The target is a bacterial L-rhamnose mutarotase, an enzyme that interconverts the α and β forms of rhamnose. The site is mostly helical, with a few loop residues, and mixes hydrophobic side chains with charged ones.

Target sequence: MTKRYTMALDLKDDPTLIAEYEKFHQAVWPEIQKSIKDAGIEVMEIYRWENRLFMIMETTEDFSFEKKAAMDAANPKVREWEDLMWTYQQGLPGVPEGEKWQVMNKIFEL

Starting nanobody (VHH): EVQLVESGGGLVQAGGSLRLSCVASGITLSSNNLAWYRQPPGNERDWVATIFREYTFYADSVKGRFTVSRDNAKNTLYLQMNSLEPEDTATYYCWDTTNRIWGQGTLVTVSS

Computed backbone of the complex, before any changes:
């Protein structure tokens, strides 16, 4: 069985930065793709509206954010990618400084 | 005052080489996300290359011909351009993505 998560984050509201961010996602580093799959993430899609990002993830049943965070902390390539991405990203309004993707609440299901 | 100043542009024959420099003052480039852009006559600015730490990335149109590098001791970003083609004619700008600062530009003209 799979688990599904939805998450939000912003980009800095600058057309040049937004375009560069999208270019990097046309060819995400192989090491980053592997790290995502190794964490038990089977589907990851990122959408943009203006400077707002929306991510959908589908994961294995044993996936946890805590385990992924530990794997990421031990992976220098993930740290380098996250530092590069932070050049373009910014936290959502009201979110503590340094926090990135925020898990969204489901408010309706048909 | 924070400035990025490009130099090294000029007229070159097709097949030739040029090395562009972008010297920063008022800021340190060392770990910044840095890029080269170019604006062909009458067109929009196009991304050329990015350097972040030891990672480099290139537009498909320049891959294998252009090399971006950085000298932290000189606070300078470089673009080595080889096998130049007439379509490489443009004003070249350095861009500090981290600080959102553009340079003034240096003109490169490639004659056939």

Numbering runs sequentially along each chain, without an antibody scheme. All structures and binding effects here are inferred by computation, not measured.

At the start, the nanobody's CDR2 faces target Phe24, Trp29, Glu80, Asp83 and Leu84, while CDR1 meets target Thr87 and Tyr88. CDR3 mainly covers the target stretch from Lys12 to Glu20. Each design makes one swap in the parent, meaning the best design so far.

The first design, Thr97→Arg in CDR3, is predicted to bind far worse. The threonine sits against target Leu17, Thr87 and Tyr88 and hydrogen-bonds to Glu20. Arginine might seem a natural partner for that glutamate, but it yields no reliable complex, probably because it is too large for the space.

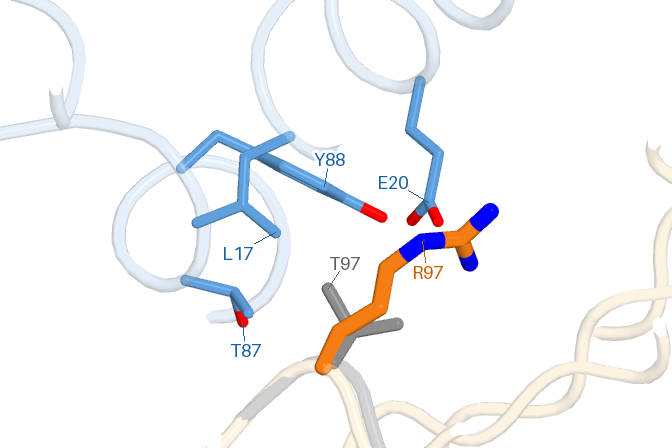
Thr97→Arg overlaid on the parent's pose, with the old side chain gray, the new one orange, and target Leu17, Glu20, Thr87 and Tyr88 blue. Dashes in these pictures mark polar contacts in a single prediction; the discussion ignores those that don't recur across predictions.

With Asn33→Thr in CDR1, computed binding goes up, and this becomes the parent. The residue still touches target Thr87, and its hydrogen bond moves there from target Tyr88. Elsewhere, binder Thr97 loses its bond to target Glu20, and binder Arg100 its contact with target Lys12. The compact threonine may fit better, though the contacts alone don't explain the gain.

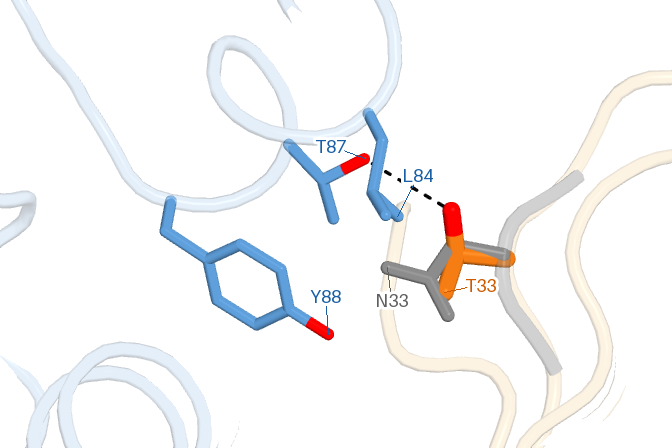
Asn33→Thr beside target Leu84, Thr87 and Tyr88.

Tyr55→Thr in CDR2 has a strongly negative predicted effect. In the parent, the ring lies against target Trp29 and Glu80, and the tyrosine hydrogen-bonds to Lys77. Threonine also carries a hydroxyl but presumably lacks the reach, and the nanobody's placement becomes uncertain.

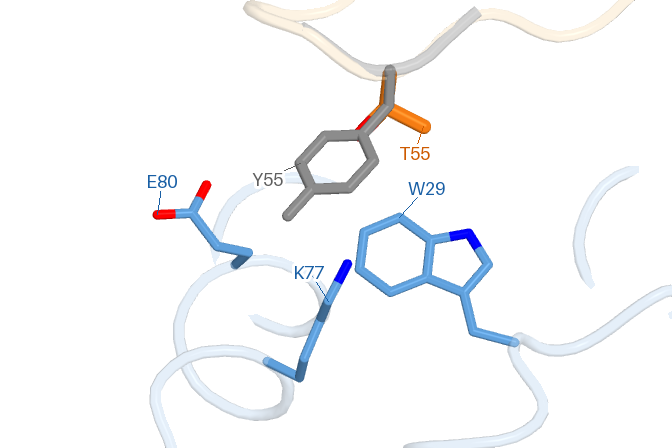
Tyr55→Thr overlaid on the parent's pose, with target Trp29, Lys77 and Glu80.

Arg100→Gly in CDR3 sends computed binding sharply down. The arginine rests on target Asp14 and Leu17, whereas the glycine design has no dependable pose. Removing the side chain likely costs that packing and may also loosen the loop.

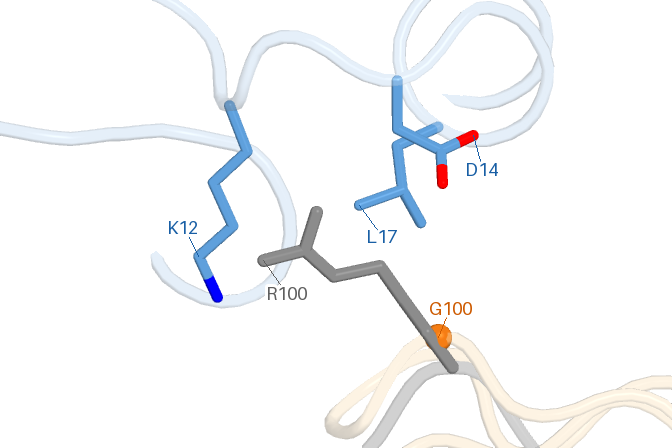
Arg100→Gly near target Lys12, Asp14 and Leu17.

The design with Arg53→Phe in CDR2 is predicted to bind much worse. Arginine forms salt bridges with both target Glu80 and Asp83. A neutral ring cannot balance those charges, which may be why no convincing complex emerges.

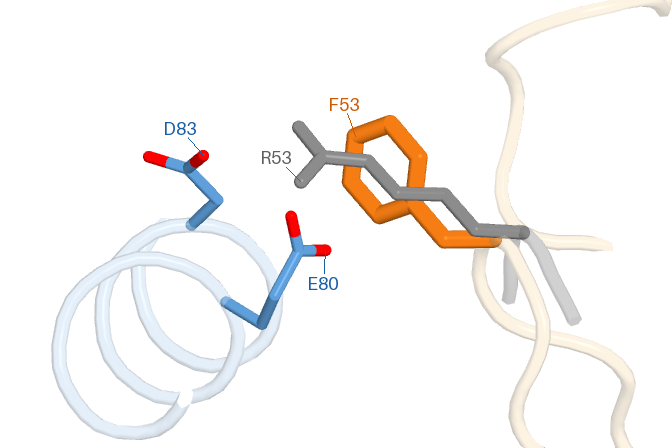
Arg53→Phe overlaid on the parent's pose, with target Glu80 and Asp83.

Computed binding goes down with Phe57→Val in CDR2. Phenylalanine touches target Phe24, Trp29 and Leu84, and valine keeps only Phe24. It is still hydrophobic, but perhaps too short to make up for the ring with other contacts.

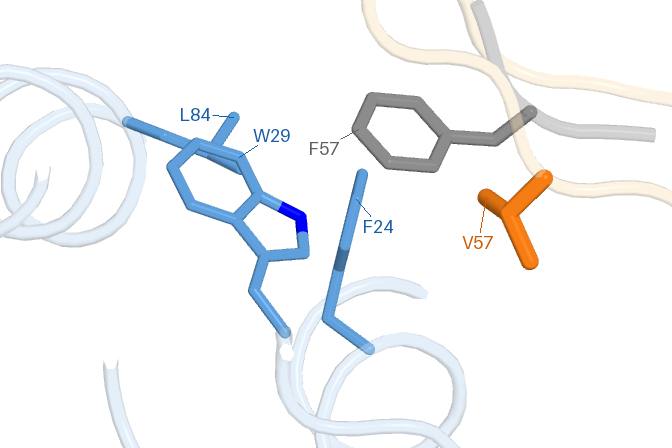
Phe57→Val beside target Phe24, Trp29 and Leu84.

For Tyr55→Ala, the predicted effect is large and negative. A methyl group is unlikely to replace the ring against target Trp29 and Glu80, and it cannot hydrogen-bond to Lys77. The nanobody can no longer be placed with confidence.

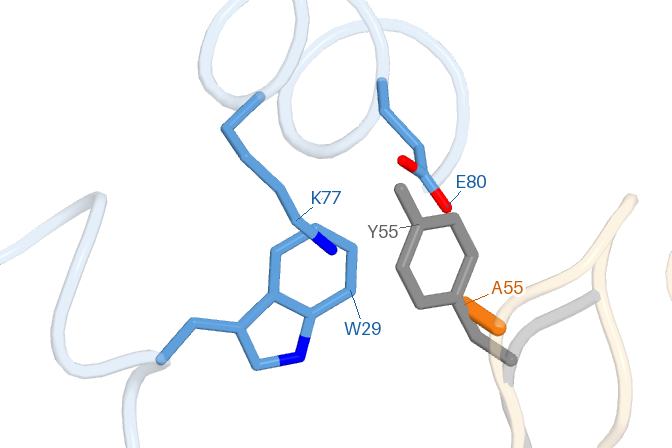
Tyr55→Ala with target Trp29, Lys77 and Glu80.

Phe52→Asn in CDR2 makes predicted binding far worse. The parent's ring lies across target Asp83 and Leu84, while the variant has no trustworthy pose. A small polar amide is probably a poor cover for the leucine's nonpolar surface.

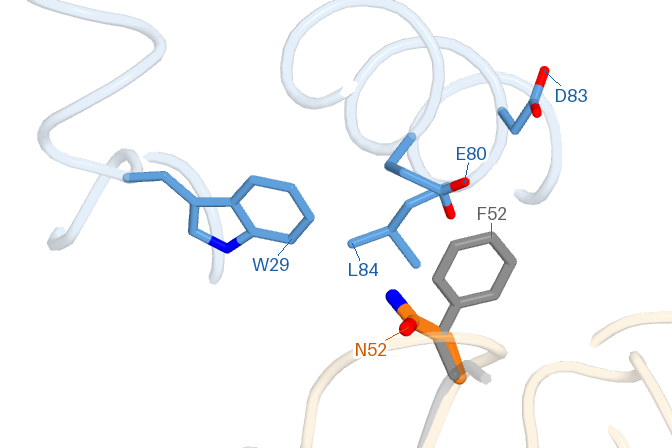
Phe52→Asn overlaid on the parent's pose, with target Trp29, Glu80, Asp83 and Leu84.

Trp95→Tyr in CDR3 lowers computed binding. Tyrosine preserves the packing against target Thr16 and Leu17 but loses the hydrogen bond to Glu20. Both side chains can donate such a bond, so tryptophan's advantage seems to lie in where it holds its donor.

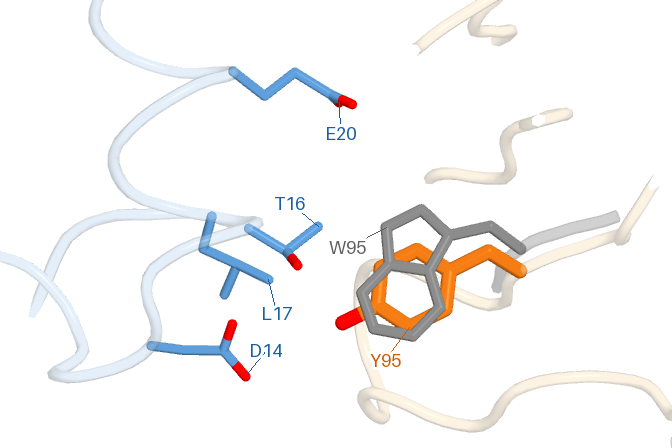
Trp95→Tyr near target Asp14, Thr16, Leu17 and Glu20.

With Phe57→Arg, the nanobody is predicted to bind far worse. The swap introduces a charge where the ring meets target Phe24, Trp29 and Leu84, and no reliable arrangement results. These hydrophobic neighbors probably cannot repay the cost of stripping water from arginine.

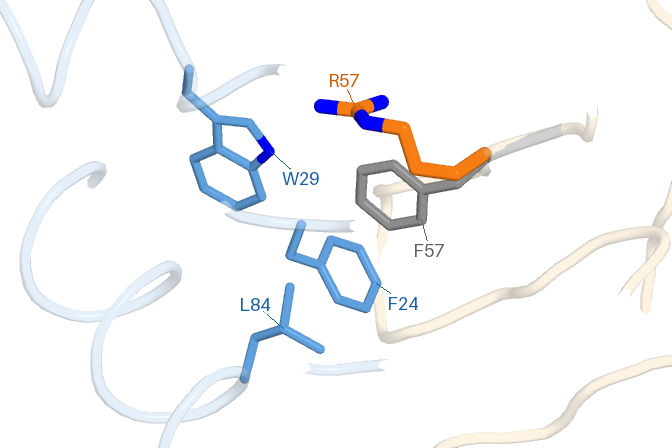
Phe57→Arg overlaid on the parent's pose, with target Phe24, Trp29 and Leu84.

Phe52→Tyr brings a steep drop in computed binding. It adds only a hydroxyl to the ring that meets target Asp83 and Leu84, yet the complex becomes uncertain. The hydroxyl may lack room or a partner, but there are no dependable new contacts to check this against.

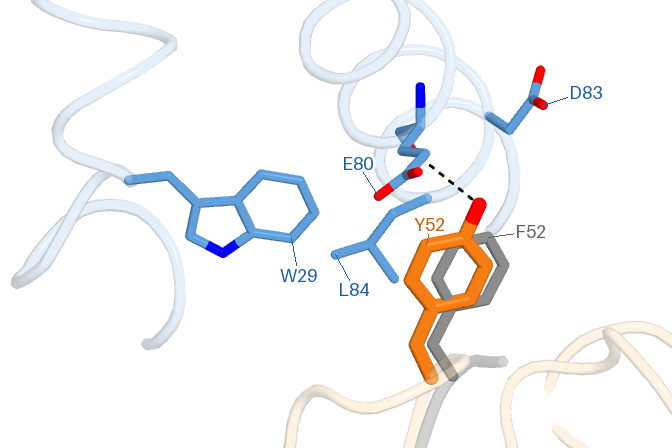
Phe52→Tyr beside target Trp29, Glu80, Asp83 and Leu84.

The predicted effect of Tyr55→Gly is strongly negative. Glycine has no side chain to offer target Trp29, Lys77 or Glu80, and the pose is again unresolved. Together with threonine and alanine, it suggests that this position needs a large side chain.

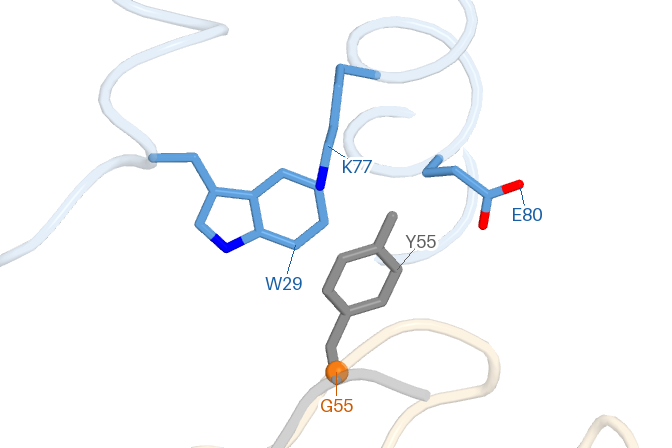
Tyr55→Gly overlaid on the parent's pose, with target Trp29, Lys77 and Glu80.

Thr97→Tyr is predicted to bind much worse. Threonine nestles among target Leu17, Thr87 and Tyr88, while tyrosine gives no credible complex. Since an aromatic ring fares as poorly as charged arginine, bulk is the likely shared problem.

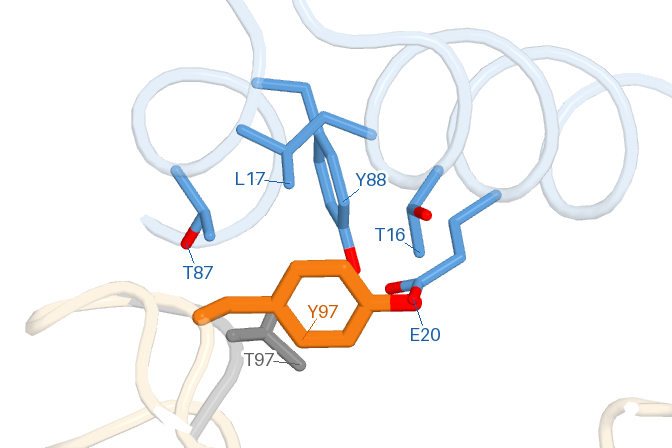
Thr97→Tyr overlaid on the parent's pose, with target Thr16, Leu17, Glu20, Thr87 and Tyr88.

Thr97→Ser raises computed binding and joins Thr33 in the parent. Serine gives up the packing against target Leu17, Thr87 and Tyr88 but restores the hydrogen bond to Glu20. Binder Arg100 also touches target Lys12 again. Dropping the methyl group may let the hydroxyl settle closer to the glutamate.

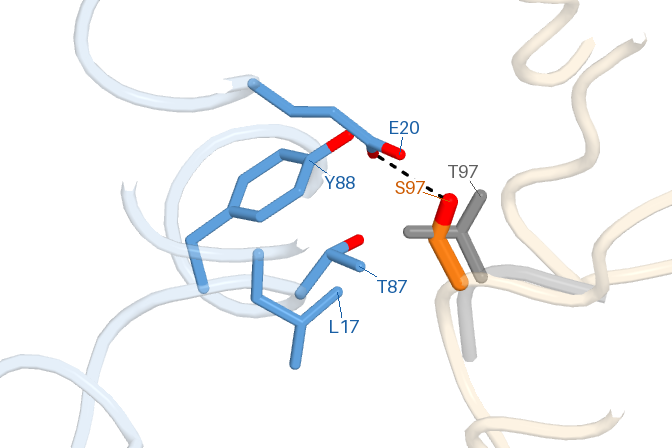
Thr97→Ser with target Leu17, Glu20, Thr87 and Tyr88.

After Arg100→Glu, computed binding falls a long way. Arginine lies along target Lys12, Asp14 and Leu17, and the glutamate design cannot be placed reliably. Although an acid could pair with the lysine, repulsion from the aspartate and a shorter reach plausibly matter more.

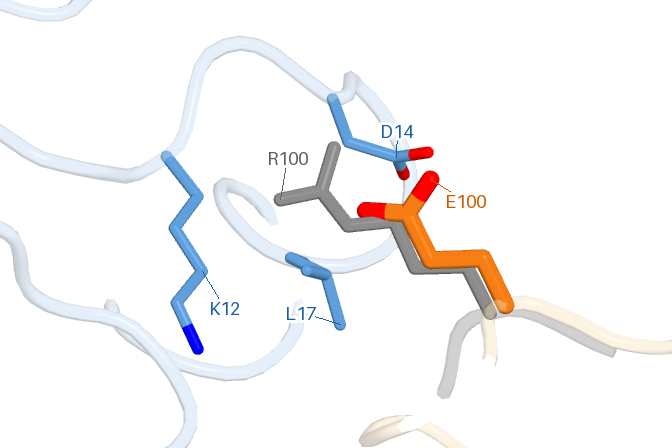
Arg100→Glu overlaid on the parent's pose, with target Lys12, Asp14 and Leu17.

Phe57→Leu has a positive predicted effect and is carried forward. Leucine keeps target Phe24, lets go of Trp29 and Leu84, and picks up Lys23. Valine loses the same contacts without gaining that one, so leucine's extra length may be what counts, perhaps by reaching the lysine's hydrocarbon stem.

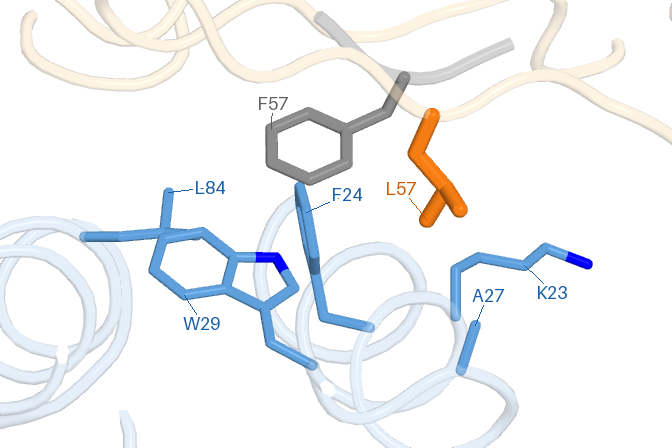
Phe57→Leu among target Lys23, Phe24, Ala27, Trp29 and Leu84.

Predicted binding is far worse with Arg53→Tyr. Tyrosine can donate a hydrogen bond but cannot reproduce the salt bridges to target Glu80 and Asp83, and no clear pose emerges. As with phenylalanine, the missing positive charge is the likely cause.

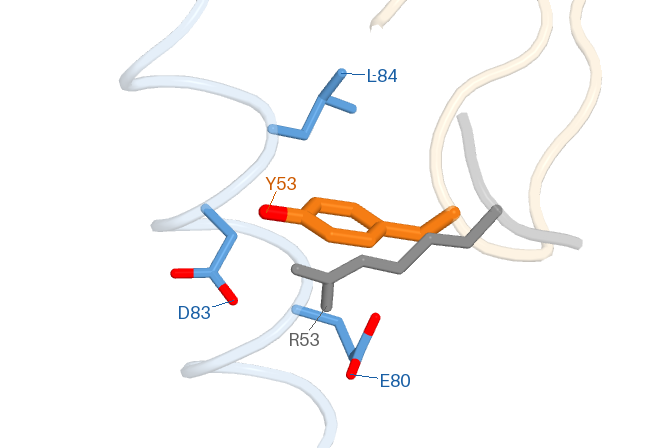
Arg53→Tyr overlaid on the parent's pose, with target Glu80, Asp83 and Leu84.

Ala35→Trp in CDR1 drives computed binding steeply down. Alanine only grazes target Glu20, whereas tryptophan hydrogen-bonds to Glu20 and Tyr88 and presses against Glu20, Lys23 and Phe24. Binder Thr33, Phe52 and Ser97 gain contacts too, but binder Tyr37 loses target Thr16, and binder Leu57 loses target Lys23. The contacts don't readily explain so large a drop, though the bulky ring may strain the fit.

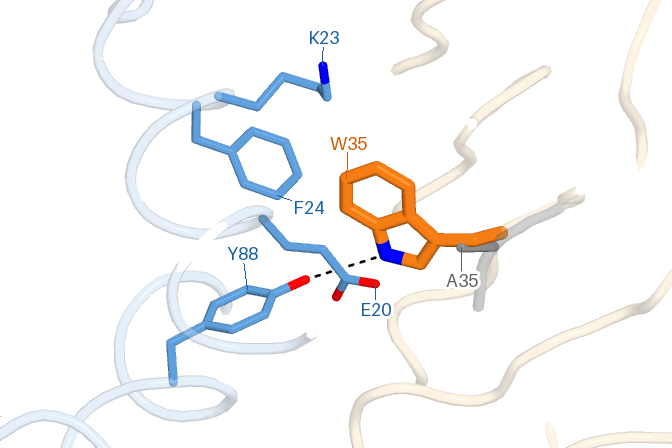
Ala35→Trp beside target Glu20, Lys23, Phe24 and Tyr88.

The Tyr55→Phe design is predicted to bind worse. Its ring still meets target Trp29 and Glu80, and it touches Lys77 without hydrogen-bonding to it. The loss is milder than with the small replacements, suggesting that ring and hydroxyl both contribute.

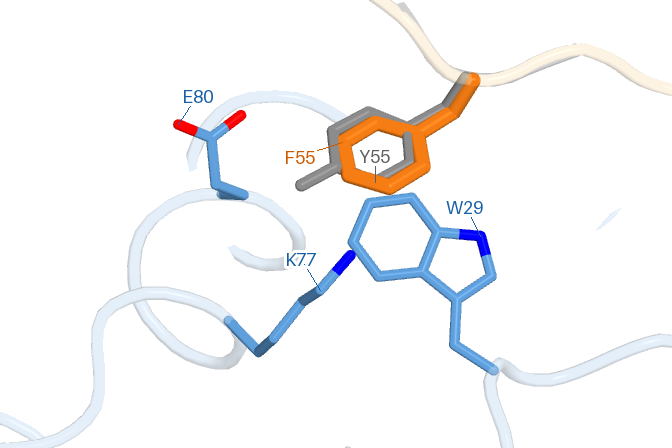
Tyr55→Phe with target Trp29, Lys77 and Glu80.

The best design overall combines Asn33→Thr, Phe57→Leu and Thr97→Ser. It is predicted to bind far better than the start, with a confidently modelled interface.

Final sequence: EVQLVESGGGLVQAGGSLRLSCVASGITLSSNTLAWYRQPPGNERDWVATIFREYTLYADSVKGRFTVSRDNAKNTLYLQMNSLEPEDTATYYCWDSTNRIWGQGTLVTVSS

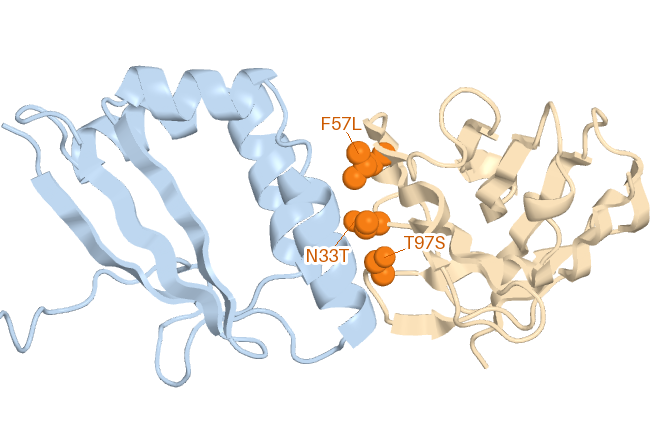
The whole final complex, with the target pale blue, the nanobody pale orange and the side chains that differ from the start as orange spheres.

Against this target, the predictions favor a CDR2 that keeps positively charged Arg53 at target Glu80 and Asp83, an unsubstituted Phe52 ring over target Leu84, and Tyr55 with its ring on target Trp29 and its hydroxyl at Lys77. In CDR3, they favor the long Arg100 along target Asp14 and Leu17. Target Glu20 draws hydrogen bonds from binder Trp95, Ser97 and the untested framework residue Tyr37.

The predicted gains come from modest changes in shape: a compact hydroxyl residue at binder position 33 for target Thr87, a medium-sized aliphatic one at 57 for target Lys23 and Phe24, and a very small donor at 97. The things to avoid in the binder appear to be bulk at 35 or 97, polar groups at 52, small residues at 55, a charged or short side chain at 57, and losing the arginine at 53 or 100.